# Substitutions at the interface of a minibinder with 3-hydroxybutyryl-CoA dehydratase

The target is the enzyme 3-hydroxybutyryl-CoA dehydratase, or possibly one domain of it.

Target sequence: MTPQDIEAKVGQNVATSEWAEMSQERINQFAEATGDHQFIHVNEEMAKQTPFGGTIAHGFLTLSMIPYLTAESDFPRMDGIKMAVNYGGNKTRFISPVRSGKRIRGHWKLIEMTEKRPGQWQQTCEITIEIEGEEKPALICEWMTQYFV

Starting 74-residue minibinder: GPSYEELYGRLLELAELATGEVKEAVEAVAFGMKTARNYVDKMGYDEESFEKFMAEFAPKAQAIIRKAEEQVAQ

This is the structural model for those sequences.
Amino acid sequence: MTPQDIEAKVGQNVATSEWAEMSQERINQFAEATGDHQFIHVNEEMAKQTPFGGTIAHGFLTLSMIPYLTAESDFPRMDGIKMAVNYGGNKTRFISPVRSGKRIRGHWKLIEMTEKRPGQWQQTCEITIEIEGEEKPALICEWMTQYFV
Amino acid sequence: GPSYEELYGRLLELAELATGEVKEAVEAVAFGMKTARNYVDKMGYDEESFEKFMAEFAPKAQAIIRKAEEQVAQ
Repeated sequence: MTPQDIEAKVGQNVATSEWAEMSQERINQFAEATGDHQFIHVNEEMAKQTPFGGTIAHGFLTLSMIPYLTAESDFPRMDGIKMAVNYGGNKTRFISPVRSGKRIRGHWKLIEMTEKRPGQWQQTCEITIEIEGEEKPALICEWMTQYFV
Repeated sequence: GPSYEELYGRLLELAELATGEVKEAVEAVAFGMKTARNYVDKMGYDEESFEKFMAEFAPKAQAIIRKAEEQVAQ
């Protein structure tokens, strides 16, 4: 798609991902990578004695799944990209914890597609991470990517 | 059903009165509830989501409370 083709989709939901399982194995690997071994993430016996009723994913693990979920989606691809960088995020809200074993998926709403300079585009999406079978999402955020063409 | 505050407050009272394994069980449940409360607050998770988890957990907390009340009444 051209940048103009993508720009025409501003205000629309532009992608929905496949479902992905938030497995205990993934949670344990994230705990190892970050050093966040709080018992509510990695110790099932202790976590069962909390209102969570079992282990839960780190909030940042759910956020960090966005690149994987994007790759497992129909997210629009822009032609001629020389470089893409994460530019930042706005308004990240953690809403509901994700129990180990639940499935999640992403929804992308394009809210901005702006050429900041010739060949430099800023794309902003509102991203919602849905938890299967739950009305409230795991999180919502705005994410900005810059593309150089 | 009973709120986090009602259950937690009762568990703290009973932790002062109970003894032995019953006291340990009361303390473990109180610790688990406080840990979850603190994590929800730290992360900014929605209160309705926390209340849903509490509603599922309440029967377990109530069972431990009843066991402690029976011991204390002896």

The site includes target helix residues F39 to H41, K48 and Q49, a loop carrying P51 and F52, another spanning R93 to P97, and nearby K136. The binder faces it with helix 2, helix 3 and their connecting loop. All structures and binding effects described here are computed, not measured.

Each step alters the parent sequence, meaning the best design so far, and is compared with it. Substitutions and numbered positions always belong to the binder.

## The two helices and their connecting loop

Step 1 substitutes Y to R at position 39 and F to I at position 53. The helix 2 tyrosine touches target I40, F52 and I56 and hydrogen-bonds to H41, while the helix 3 phenylalanine meets target P51, F52, P97 and R99. The predicted effect on affinity is strongly detrimental. Arginine keeps the hydrogen bond but packs only against target F52, and isoleucine loses R99. Poorer nonpolar packing at position 39 may contribute, although neither substitution is tested alone.

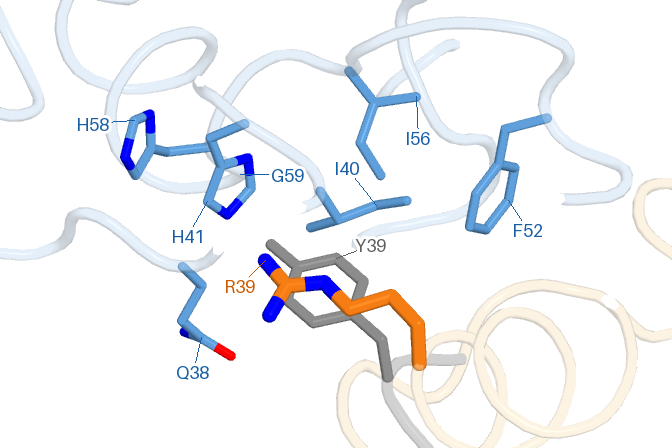
Y to R at position 39, with the old side chain gray, the new one orange, and target residues including I40, H41, F52 and I56 blue. Only one of the repeated predictions is pictured each time, with dashes for its possible hydrogen bonds; the description keeps to bonds found in a majority of the models.

Step 2 makes A to N at position 28 in helix 2 and G to L at loop position 44. The original residues graze target Q49 and F94, respectively. The binder is predicted to hold on far more loosely than the parent sequence. No reliable bound structure emerges; the loop may need a backbone shape that glycine adopts more easily.

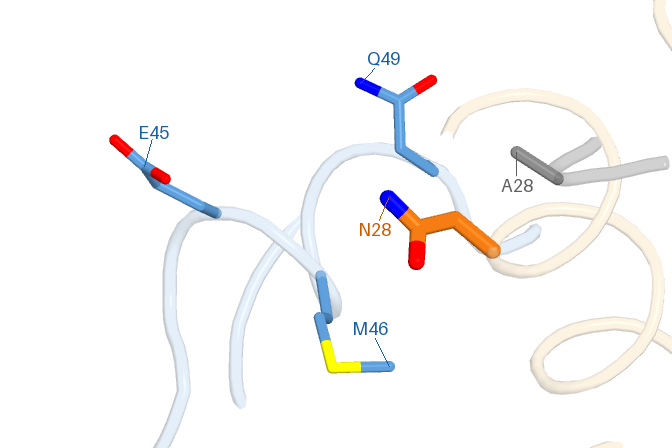
A to N at position 28, near target E45, M46 and Q49.

Step 3 introduces M to F at position 33 and F to Y at position 57. The helix 2 methionine rests on target P51, and the helix 3 phenylalanine covers target Q49 to P51. The modelled interface is plausibly much less stable. The binder's placement is uncertain, but bulkier side chains could crowd that proline.

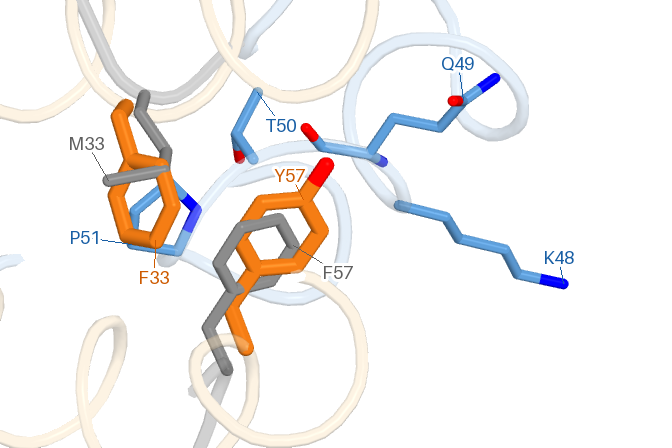
M to F at position 33 and F to Y at position 57, overlaid on the parent pose beside target K48 to P51.

Step 4 pairs Y to L at position 39 with Y to M at loop position 45. The first tyrosine contacts target I40, H41, F52 and I56, and the second lies along target F94 to P97. In brief, predicted binding is much worse. New contacts cannot be assigned, though these broad patches may need aromatic rings to cover them.

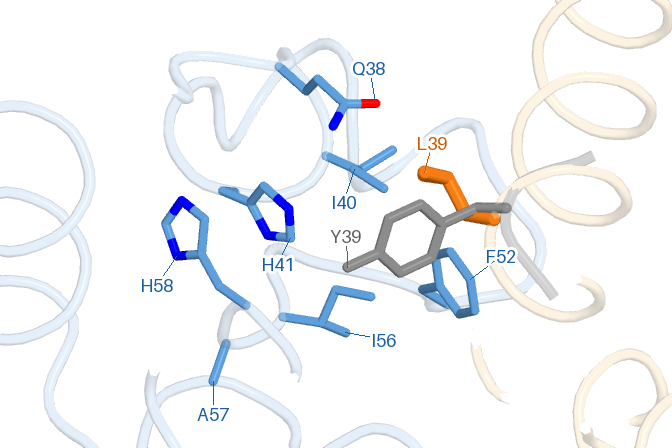
Y to L at position 39, overlaid on the parent pose near target I40, H41, F52 and I56.

Step 5 makes Y to F at position 45, along target F94 to P97, and S to Y at position 49 in helix 3, where serine hydrogen-bonds to target S96. The computed verdict is greatly worsened binding. Phenylalanine preserves the loop's packing, while the new tyrosine contacts target S96 and P97 and hydrogen-bonds to E134 instead. Binder E48 also stops packing against target K136. Losing either original hydroxyl, or adding bulk at position 49, could be responsible.

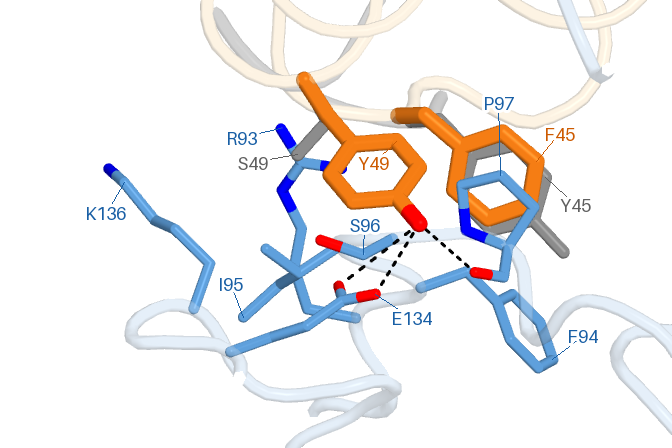
Y to F at position 45 and S to Y at position 49, with target R93 to P97, E134 and K136.

Step 6 combines M to T at position 43, which touches target F94 from helix 2, with F to P at position 57, over target Q49 to P51. The prediction points to a large loss of affinity. No dependable pose results. Proline probably disturbs helix 3 as well as removing an aromatic contact.

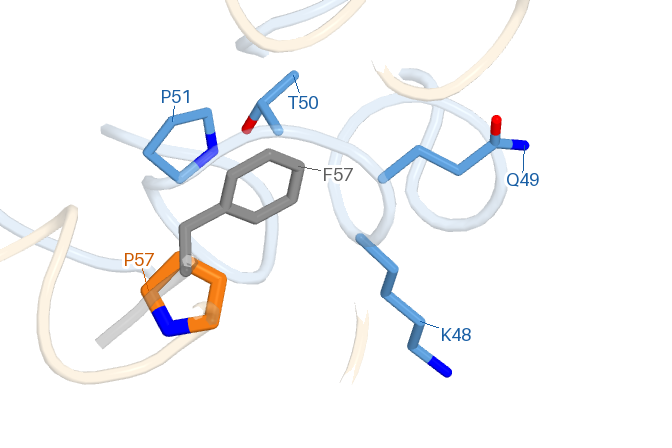
F to P at position 57, beside target K48 to P51.

Step 7 introduces Y to D at position 45 and F to N at position 53. The tyrosine covers target F94 to P97, and the phenylalanine reaches P51, F52, P97 and R99. The expected effect on affinity is severely detrimental. The complex is unresolved, but a short, charged aspartate seems poorly suited to the surface the tyrosine covers.

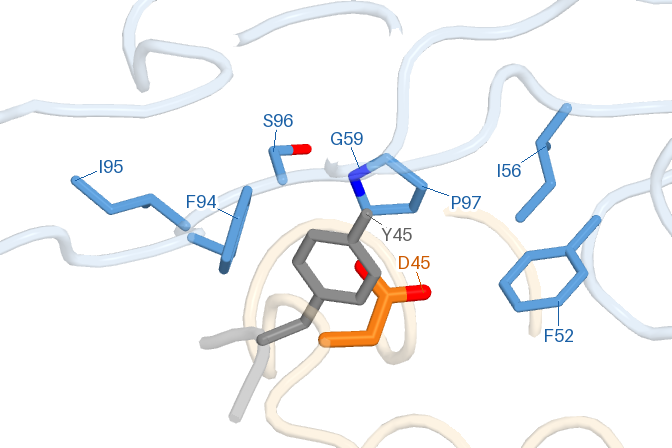
Y to D at position 45, overlaid on the parent pose near target F52, I56 and F94 to P97.

## The charged rim and the surface around target P51

Step 8 substitutes E to A at position 48 and E to V at position 56. These helix 3 glutamates form salt bridges with target K136 and R99, respectively. The modelled binder grips far more loosely than the parent sequence. Neither replacement makes a lasting contact, and binder F53 loses target R99. Removing both negative charges near basic residues may matter, but this does not show that either bridge is essential.

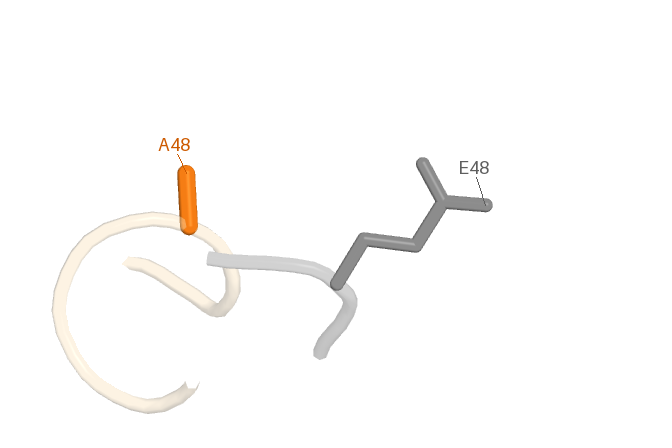
E to A at position 48, with the parent binder overlaid on the new pose and no target residue close enough to draw.

Step 9 makes V to P at position 40, which rests on target F52, and E to Y at position 48, the partner of target K136. The predicted interface is much less stable. Its geometry is uncertain, though proline, lacking a backbone amide hydrogen, may distort helix 2.

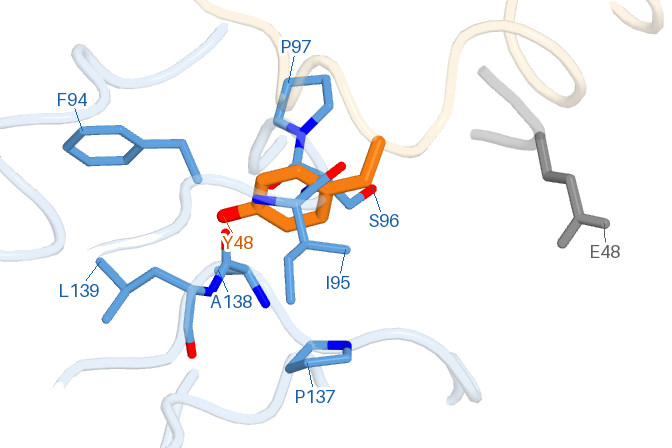
E to Y at position 48, overlaid on the parent pose near target F94 to P97 and P137 to L139.

Step 10 changes helix 2 with G to A at position 32 and A to H at position 36. Glycine skims target Q49 to P51, and alanine sits against target P51 and F52. Put simply, computed binding is far worse. No convincing arrangement emerges, perhaps because only small residues let the helix approach this target loop.

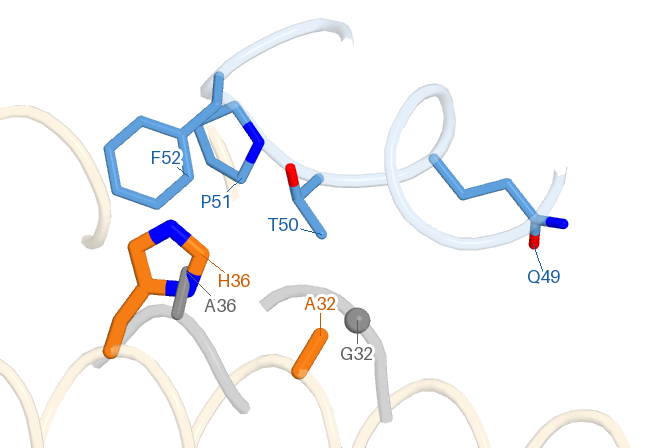
G to A at position 32 and A to H at position 36, facing target Q49 to F52.

Step 11 pairs Y to K at position 45 with F to M at position 53, replacing the rings that cover target F94 to P97 and P51, F52, P97 and R99, respectively. Binding is predicted to worsen sharply. Lysine finds no stable partner, and methionine retains only target P51 and F52. The hydrogen bonds from binder D46 to target I95 and binder Y39 to target H41 also disappear, suggesting that the tyrosine at position 45 helps seat its neighbours.

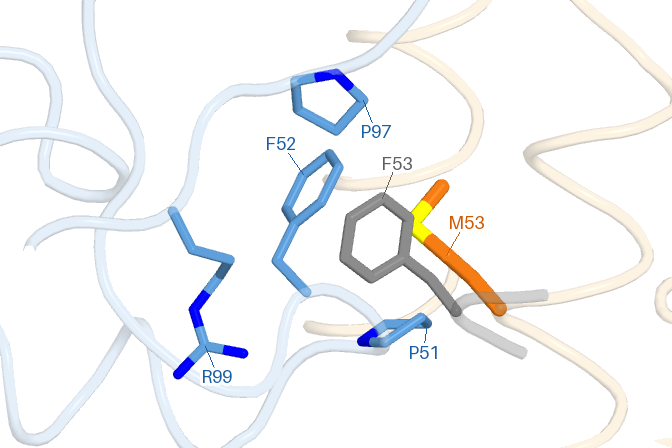
F to M at position 53, with target P51, F52, P97 and R99.

Step 12 makes G to M at position 44, at the edge of target F94, and F to Y at position 57, against target Q49 to P51. The calculation suggests a major loss of affinity. Without a trustworthy pose, contacts offer no explanation, although glycine loss recalls step 2 and the added hydroxyl recalls step 3.

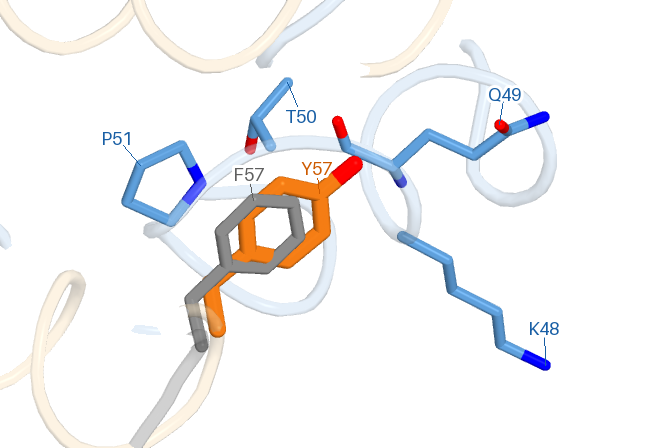
F to Y at position 57, overlaid on the parent pose beside target K48 to P51.

Step 13 alters helix 3 with F to Y at position 50, which touches target P51, and E to D at position 56, which pairs with target R99. The computed effect on affinity is highly detrimental. The binder cannot be placed reliably. A hydroxyl in a nonpolar setting, or aspartate's weaker preference for helices, might explain the cost of these conservative changes.

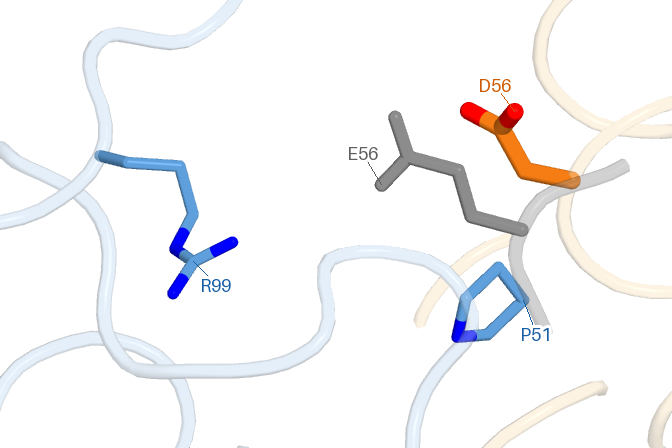
E to D at position 56, with target P51 and R99.

## The flanks at target Q49 and K136

Step 14 introduces V to I at position 29 and F to W at position 31, both in helix 2. Valine brushes target Q49, and phenylalanine lies against target F39. The binder is expected to hold on about as tightly as the parent sequence, which remains the starting design. Isoleucine makes no persistent contact, while tryptophan keeps target F39 and adds M46 and Q49. Those gains may be offset as binder M33 loses target P51 and binder F57 loses target Q49.

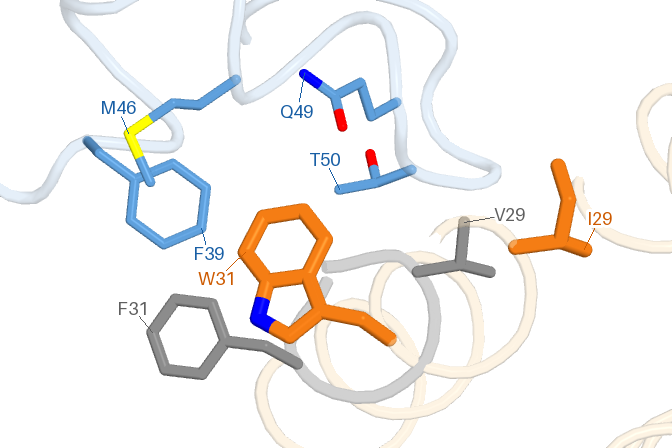
V to I at position 29 and F to W at position 31, near target F39, M46, Q49 and T50.

Step 15 makes A to Q at position 25 in helix 2 and D to L at loop position 46. Alanine has no regular target contact; aspartate packs against target I95, shares a backbone hydrogen bond with it and forms a salt bridge with K136. The modelled interface is plausibly more stable, and both substitutions enter the parent sequence. Glutamine remains unengaged. Leucine keeps the backbone bond and lies against target I95 and K136, so nonpolar contact with the lysine's carbon chain may outweigh the lost bridge, although its contribution is not isolated.

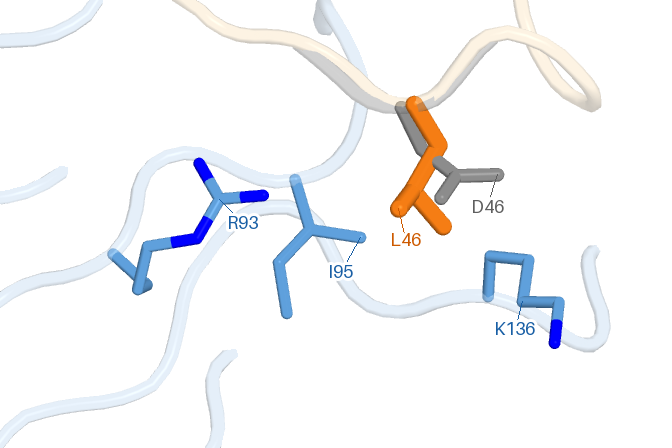
D to L at position 46, with target R93, I95 and K136.

Step 16 combines A to I at position 28, just within reach of target Q49, with F to H at position 53, which contacts target P51, F52, P97 and R99. In a word, the prediction is neutral, and neither substitution is kept. Isoleucine packs against target Q49, while histidine retains all but R99. The changes may offset each other, or each may matter little.

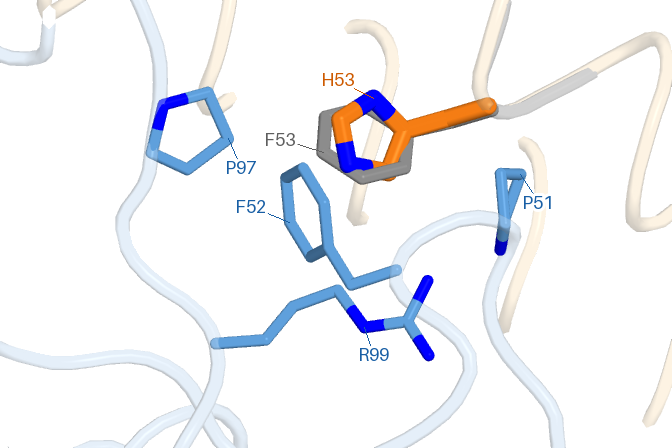
F to H at position 53, with target P51, F52, P97 and R99.

Step 17 makes F to Q at position 53 and K to H at position 60 in helix 3. The phenylalanine again meets target P51, F52, P97 and R99, and the lysine hydrogen-bonds to target Q49 and the K48 backbone. The computed verdict is improved binding, and both substitutions carry forward. Glutamine keeps target P51 and F52, and histidine keeps the Q49 bond. Binder F50 regains contact with target P51, while binder S49 loses its packing against target S96 and binder E56 its salt bridge. Helix 3 may settle better around the proline, but the contacts do not clearly explain the gain.

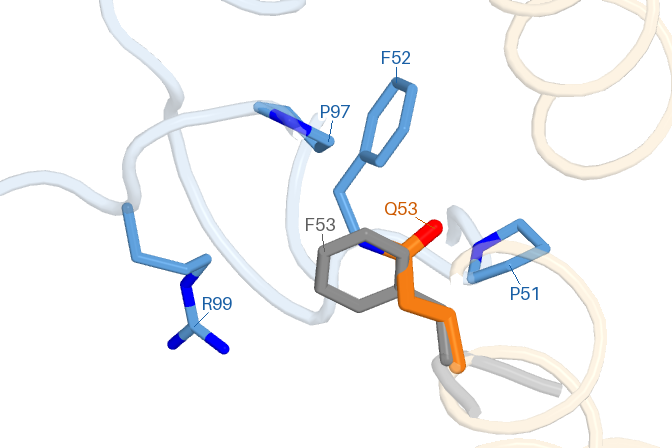
F to Q at position 53, with target P51, F52, P97 and R99.

Step 18 substitutes L to M at position 46 and E to W at position 48. Leucine contacts target I95 and K136, while glutamate now only grazes that lysine. The prediction indicates a steep loss of affinity, so the parent sequence stands. Methionine keeps the backbone bond and packing with target I95 but loses K136, which tryptophan now touches, and binder S49 again packs against target S96. The bulky ring may displace a more favourable contact with the lysine.

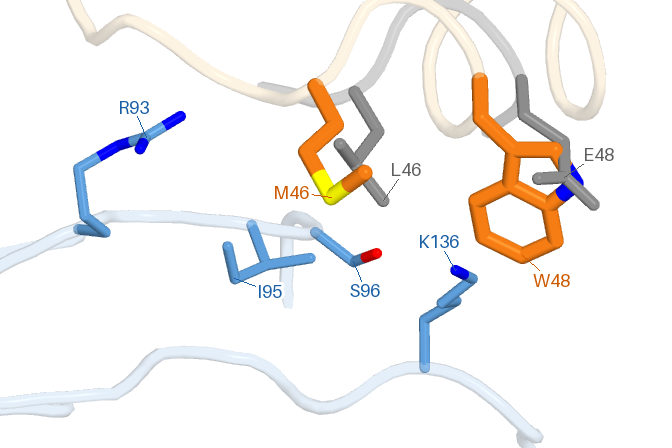
L to M at position 46 and E to W at position 48, with target R93, I95, S96 and K136.

## The whole interface

The best design comes from step 17 and carries A to Q at position 25, D to L at position 46, F to Q at position 53 and K to H at position 60. It is predicted to bind far better than the starting design, with a confidently modelled interface.

Final sequence: GPSYEELYGRLLELAELATGEVKEQVEAVAFGMKTARNYVDKMGYLEESFEKQMAEFAPHAQAIIRKAEEQVAQ

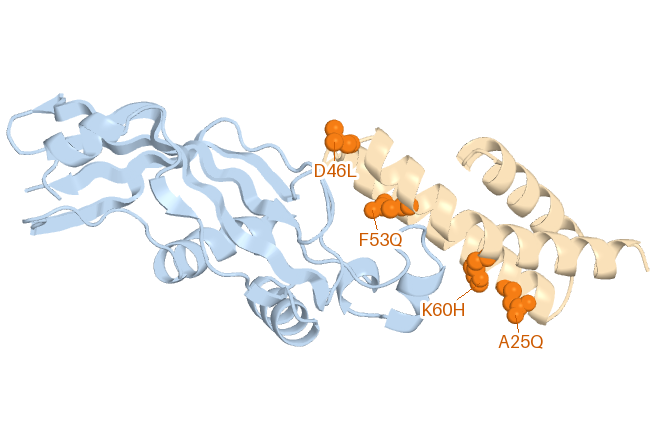
The final complex, with the target pale blue, the binder pale orange and side chains that differ from the start as orange spheres.

Because substitutions come in pairs, preferences at single positions are inferences. The predictions favour a largely nonpolar enclosure for target P51 and F52, built from binder M33, A36, V40, F50, M54 and F57, with small residues at positions 32 and 36. They favour tyrosine at position 39, against target I40, F52 and I56, and at position 45, along target F94 to P97. Binder F31 and T35 cover target F39, and binder M43 meets target F94.

At the edges, they favour leucine at position 46 with its backbone bond to target I95, serine at position 49 bonding to target S96, and glutamine at position 53 together with histidine at position 60. Position 53 need not be aromatic, and the best design has no interface salt bridges. The predictions argue against helix prolines, replacing either interface tyrosine or binder G44, adding hydroxyls at positions 50 and 57, placing large rings at positions 48 and 49, and removing the glutamates at positions 48 and 56 together.